The starting design is a 75-residue helical minibinder that lies across the strands and neighbouring loops of its target, a ThiS family protein from Moorella thermoacetica.

Target sequence: MTTIKVQYFGVPRLLTGKARDVFSFPGDGVTLEAILARIGEAYGPQVLRECRRYLIVAHDPHTGRQHRVSPGAEGCLLSNGWTLQFITPITGG

Starting binder sequence: VSRRERWDAMFRAKSRRMTSNEFVTYYAYGMARTVADDAEDFPEDEKLSDARMAGLITLMLEFAADQYAEWRRRQ

Modelled complex:
Amino acid sequence: MTTIKVQYFGVPRLLTGKARDVFSFPGDGVTLEAILARIGEAYGPQVLRECRRYLIVAHDPHTGRQHRVSPGAEGCLLSNGWTLQFITPITGG
Amino acid sequence: VSRRERWDAMFRAKSRRMTSNEFVTYYAYGMARTVADDAEDFPEDEKLSDARMAGLITLMLEFAADQYAEWRRRQ
């Protein structure tokens, strides 16, 4: 099982009404697109569009490494306990 | 008009007169400001360290440079 923490900054935070979410997936590792699909299921297409539109960062808490992930890019799996951050240039408030 | 639509309109008006450095700085500043403001509410064990924030700013600058390249191609 793979559990991913999500942090919303800016417009996604305003639209979801939440600073954070936690999602769990079967198997070892999860793709960005699977996480995005879950966000779209939870909050609808407007939230999904804003999450896809701007900077998305994956953070591995064990190593401290963080890197940009892009919608539609191939092959990146996020591991259990990683954090995914959605960051927009537009503040939520 | 939505907050995104207002930002987009303002940004388009300003960016027509920007150098690449100005564009990247303005865009990345928006993202950094957003993170700083919204992280204030996080529990202490989830707050961003200075080192993590510095790493995020690097990624914001890289993203902003890509956005500038996209914007330029469409002019």

All structures and outcomes here are computed predictions, not laboratory measurements. In the binder's second helix, Met31 and Val35 cover target Ile87, while Asp38 meets target Phe9, Gly10 and Arg13. The following loop sets Phe42 beside target Phe9. From the third helix, Leu56 rests on target Val57 and Phe63 on target Tyr54, Leu55 and Arg68.

Carrying proline in place of Arg3, lysine in place of Val35 and leucine in place of Ala39, the binder is predicted to interact far more weakly than the starting design. Lys35 still lies against target Phe9 and Ile87, so placing a charge on this hydrophobic patch is a plausible cause. Pro3 also loses hold of target Ile90.

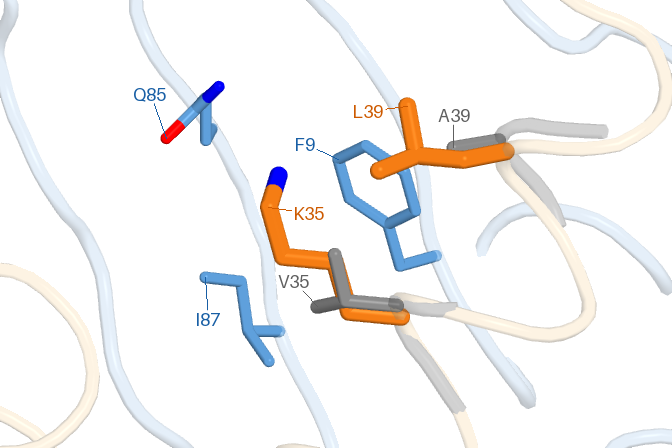
Lysine in place of Val35 and leucine in place of Ala39 near target Phe9 and Ile87, with old side chains gray, new ones orange and target residues blue. Dashes in these pictures mark polar contacts in a single prediction; some don't hold up in repeat predictions, and the text doesn't count them.

With isoleucine in place of Arg3 and arginine in place of Leu48, engagement with the target likely fades. Position 3 trades target Ile90 for Leu14, and Asp38 loses its backbone hydrogen bond to target Arg13. Neither replacement can be singled out.

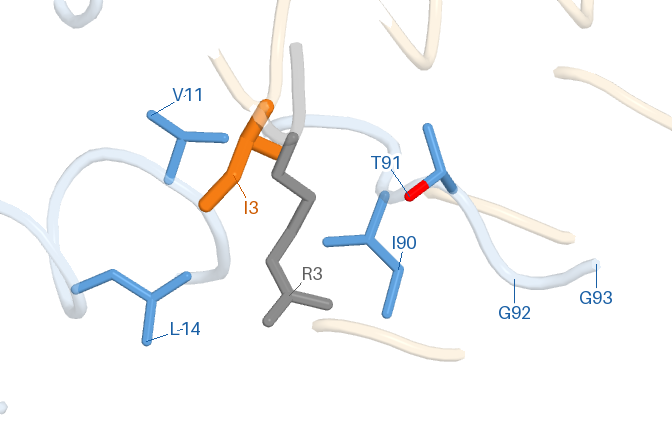
Isoleucine in place of Arg3, near target Leu14 and Ile90.

Against the starting design, a variant with leucine in place of Arg3, isoleucine in place of both Met31 and Pro43, and glutamate in place of Phe63 likely loses heavily on binding. No reliable bound structure emerges, perhaps because two broad hydrophobic contacts change at once.

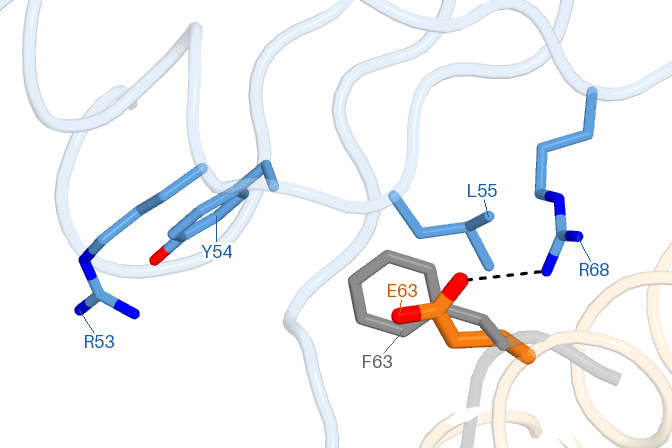
Glutamate in place of Phe63, near target Tyr54, Leu55 and Arg68.

With tryptophan in place of Tyr27, alanine in place of Gly30, methionine in place of Phe42 and tyrosine in place of Phe63, predicted affinity turns out lower. The new side chains keep most of the old contacts, but Met60 leaves target Leu55 and Thr34 loses its hydrogen bond to target Thr91.

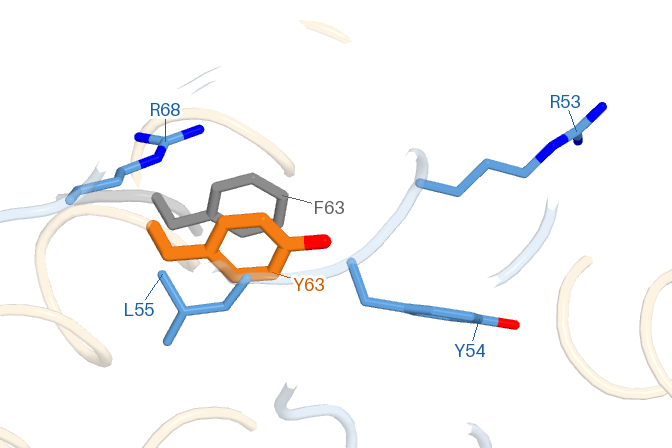
Tyrosine in place of Phe63, near target Tyr54, Leu55 and Arg68.

Per the model, tryptophan in place of Phe42 with glutamine in place of Arg52 probably boosts affinity. Trp42 stays on target Gln7 and Phe9, Gln52 keeps the backbone hydrogen bond to target Gln66, and Leu56 now reaches target Ile87. That added packing may outweigh Asp41's lost salt bridge to target Arg13. This variant becomes the working design.

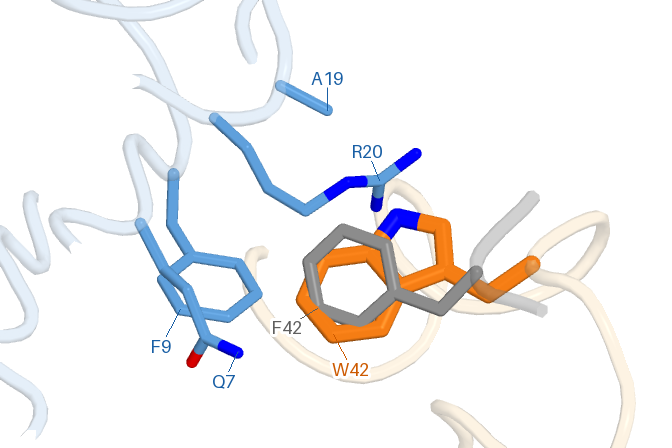
Tryptophan in place of Phe42, near target Gln7 and Phe9.

A variant with leucine in place of Met31 and serine in place of Thr34 behaves in the model much like the working design, which is retained. Leu31 exchanges target Leu55 for Thr88. Ser34 leaves target Phe9 and Thr91 but still hydrogen-bonds to the backbone of target Thr88, suggesting that a small hydroxyl side chain can suffice.

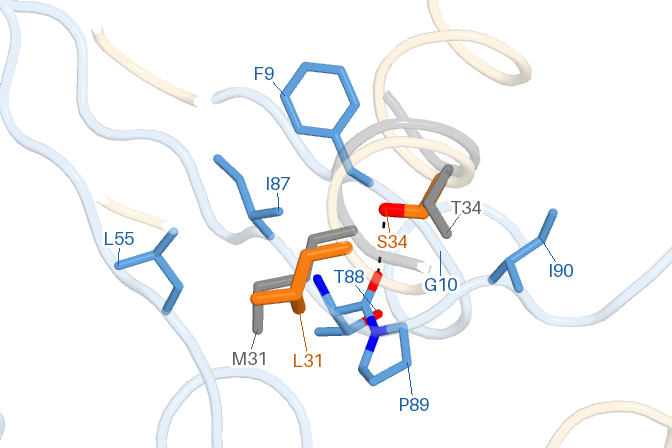
Serine in place of Thr34 and leucine in place of Met31, near target Ile87, Thr88 and Pro89.

Carrying serine in place of Thr34, glutamate in place of both Asp38 and Gln52, and alanine in place of Gly55, the binder forms a weaker predicted interaction. Glu38 keeps the salt bridge to target Arg13 but loses the hydrogen bond to the backbone of target Gly10, which may need aspartate's shorter reach.

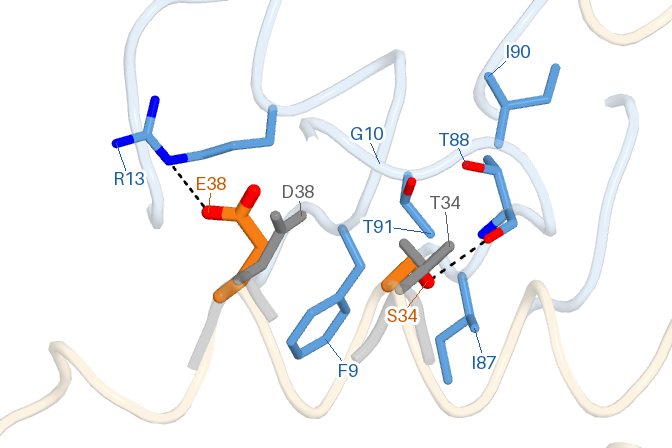
Serine in place of Thr34 and glutamate in place of Asp38, near target Gly10, Arg13 and Thr88.

With isoleucine in place of Asp38, glycine in place of Leu56 and tyrosine in place of Phe63, engagement likely fades sharply. The binder cannot be placed with confidence, so any explanation is tentative: isoleucine lacks aspartate's polar group, and glycine offers target Val57 no side chain.

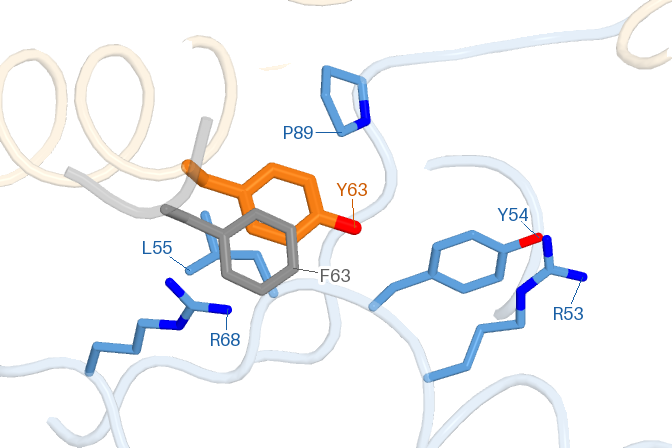
Tyrosine in place of Phe63, near target Tyr54, Leu55 and Arg68.

Against the working design, combining serine in place of Arg4, tryptophan in place of Thr34, phenylalanine in place of Val35 and isoleucine in place of Phe63 likely loses badly on binding. Again there is no dependable complex. Two large rings may crowd the space beside target Phe9.

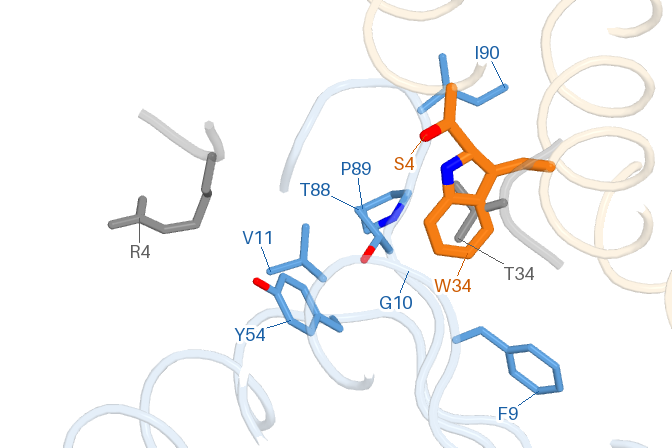
Tryptophan in place of Thr34 and serine in place of Arg4, with target Phe9, Thr88 and Ile90.

With glutamate in place of Asp8, methionine in place of Leu56 and arginine in place of Gln67, computed affinity is about unchanged, and the working design stays. Met56 leaves target Val57, Gln66 and Ile87 for Gln85. New hydrogen bonds, from Glu8 to target Tyr54 and from Arg67 to the backbone of target Arg53, may compensate.

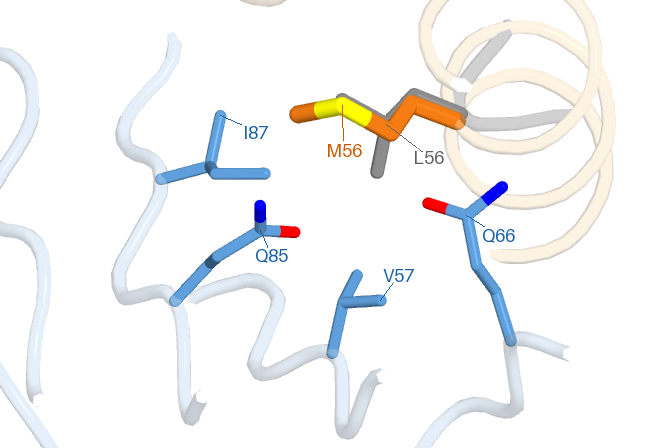
Methionine in place of Leu56, near target Val57, Gln85 and Ile87.

Per the model, methionine in place of Trp42 with serine in place of Phe63 probably lowers affinity greatly. Met42 keeps tryptophan's partners and adds target Ala19, whereas Ser63 gives up target Tyr54 and Arg68. The missing ring at position 63 is therefore the likelier cause.

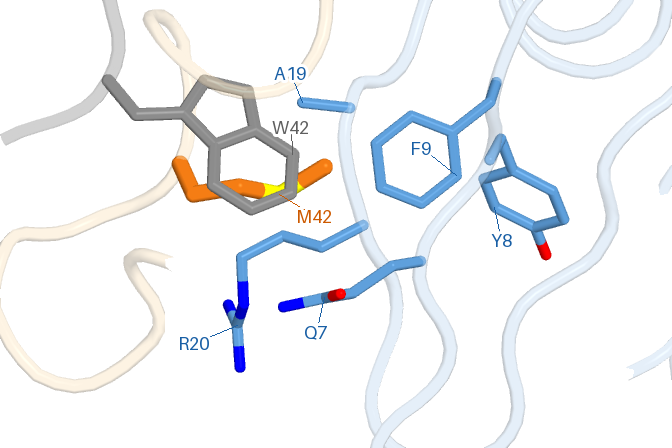
Methionine in place of Trp42, near target Gln7, Phe9 and Ala19.

A variant with alanine in place of Gly30, methionine in place of Leu56 and glutamate in place of Phe63 is modelled as a severely compromised binder. Glu63 forms a salt bridge with target Arg68 but leaves target Tyr54. Charge pairing appears to be a poor substitute for aromatic packing here.

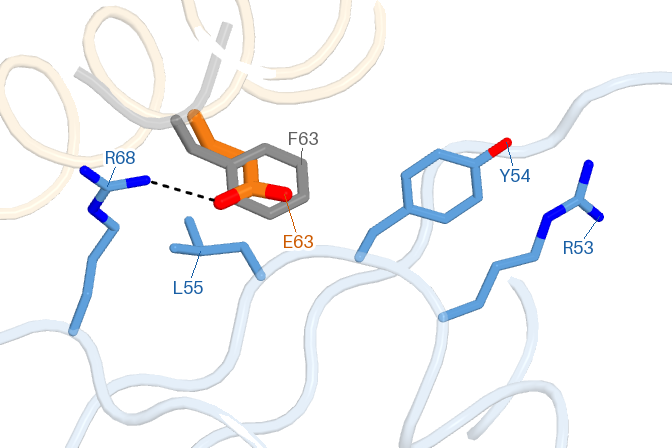
Glutamate in place of Phe63, near target Tyr54 and Arg68.

Carrying tryptophan in place of Asp38 and serine in place of Leu56, the binder has a far weaker predicted interaction, and it shifts on the target. Trp38 loses the polar bonds to target Gly10 and Arg13, while the small, polar Ser56 no longer covers target Val57 and Ile87. Either loss could matter.

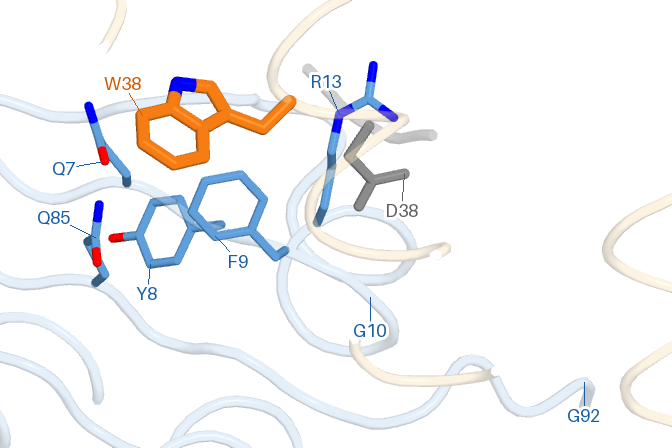
Tryptophan in place of Asp38, near target Phe9, Gly10 and Arg13.

With alanine in place of both Arg4 and Gly30, and methionine in place of Trp42, engagement likely intensifies. Ala4 gives up a salt bridge to target Glu50 but removes a positive charge beside target Arg53, possibly easing repulsion. Ala30 settles against target Pro89, and Met42 reaches target Ala19. All three enter the working design. The last two also appeared in the fourth trial, hinting that Trp27 or Tyr63 caused that decline.

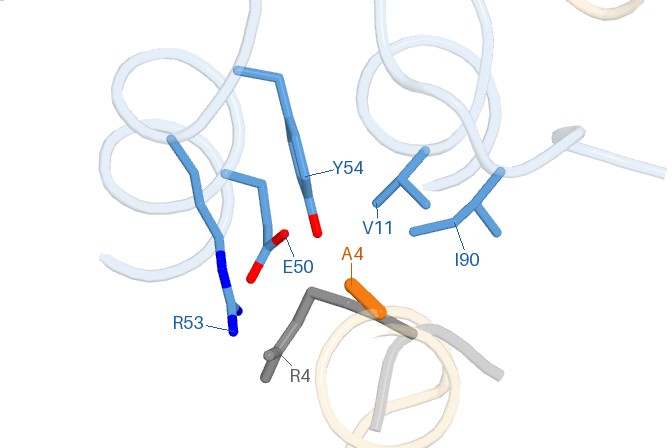
Alanine in place of Arg4, near target Glu50 and Arg53.

Against this working design, a variant with tryptophan in place of Tyr27, serine in place of Ala30, glycine in place of Ala51 and phenylalanine in place of Leu56 likely loses by a wide margin. Phe56 keeps leucine's partners, but Met60 leaves target Ile87 and Thr34 loses its hydrogen bond to target Thr88. The larger rings may disturb neighbouring contacts.

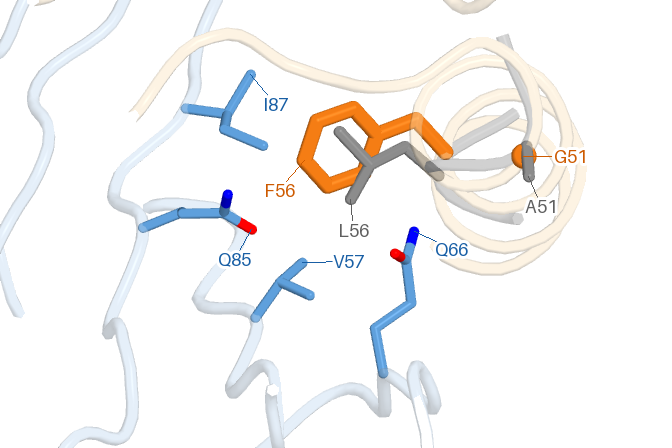
Phenylalanine in place of Leu56 and glycine in place of Ala51, near target Val57, Gln66 and Ile87.

With arginine in place of both Ala4 and Phe23, glutamate in place of Asp8 and leucine in place of Asp41, predicted affinity turns out higher. Leu41 swaps a salt bridge with target Arg13 for packing, plausibly along that arginine's hydrocarbon stem. The other three make no stable contact, so the restored Arg4 shows no renewed conflict with target Arg53. Arg3 and Trp7 also leave target Ile90, and the contacts explain the gain only partly. All four replacements are carried forward.

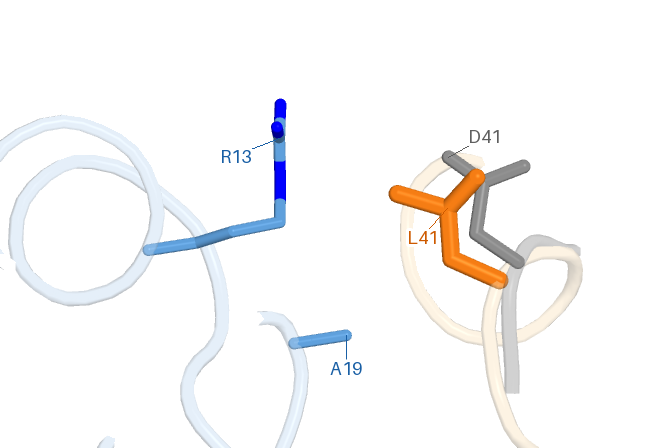
Leucine in place of Asp41, near target Arg13 and Ala19.

Per the model, threonine in place of both Tyr27 and Asp45, with aspartate in place of Glu46, probably leaves affinity about the same. Thr27 loses target Pro89 and Thr45 loses the salt bridge to target Lys5, but Asp46 pairs with both target Lys5 and Arg20, which may compensate. The replacements are not kept.

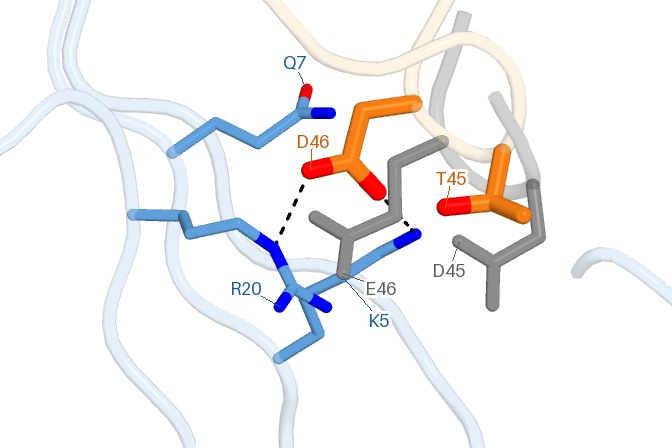
Aspartate in place of Glu46 and threonine in place of Asp45, near target Lys5 and Arg20.

The best design overall comes from the sixteenth trial and is predicted to bind far better than the starting design. It differs by Glu8, Arg23, Ala30, Leu41, Met42 and Gln52.

Final binder sequence: VSRRERWEAMFRAKSRRMTSNERVTYYAYAMARTVADDAELMPEDEKLSDAQMAGLITLMLEFAADQYAEWRRRQ

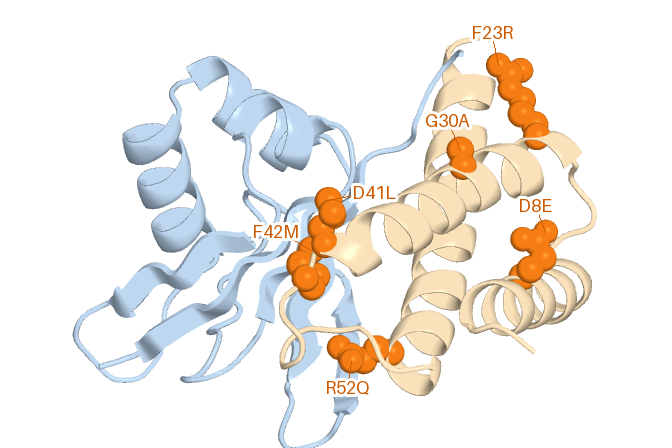
The final complex, with the target pale blue, the binder pale orange and side chains that differ from the start as orange spheres.

The predictions favor a hydrophobic interface with polar anchors, carried by the binder's second and third helices and the loop between them. Because every trial combines replacements, individual preferences are inferred. Phenylalanine suits position 63, against target Tyr54, Leu55 and Arg68, and moderately sized nonpolar side chains suit positions 31, 35 and 56, over target Phe9, Val57 and Ile87. Aspartate at 38 serves both target Gly10 and Arg13. Small residues fit at 30 and 34, leucine at 41 and methionine at 42, while an acidic loop complements target Lys5 and Arg20. Contacts from the first helix appear dispensable. The predictions disfavor a charge at 35, large rings at 34, 35, 38 or 56, tryptophan at 27, very small residues at 56, and every tested departure from Asp38 or Phe63.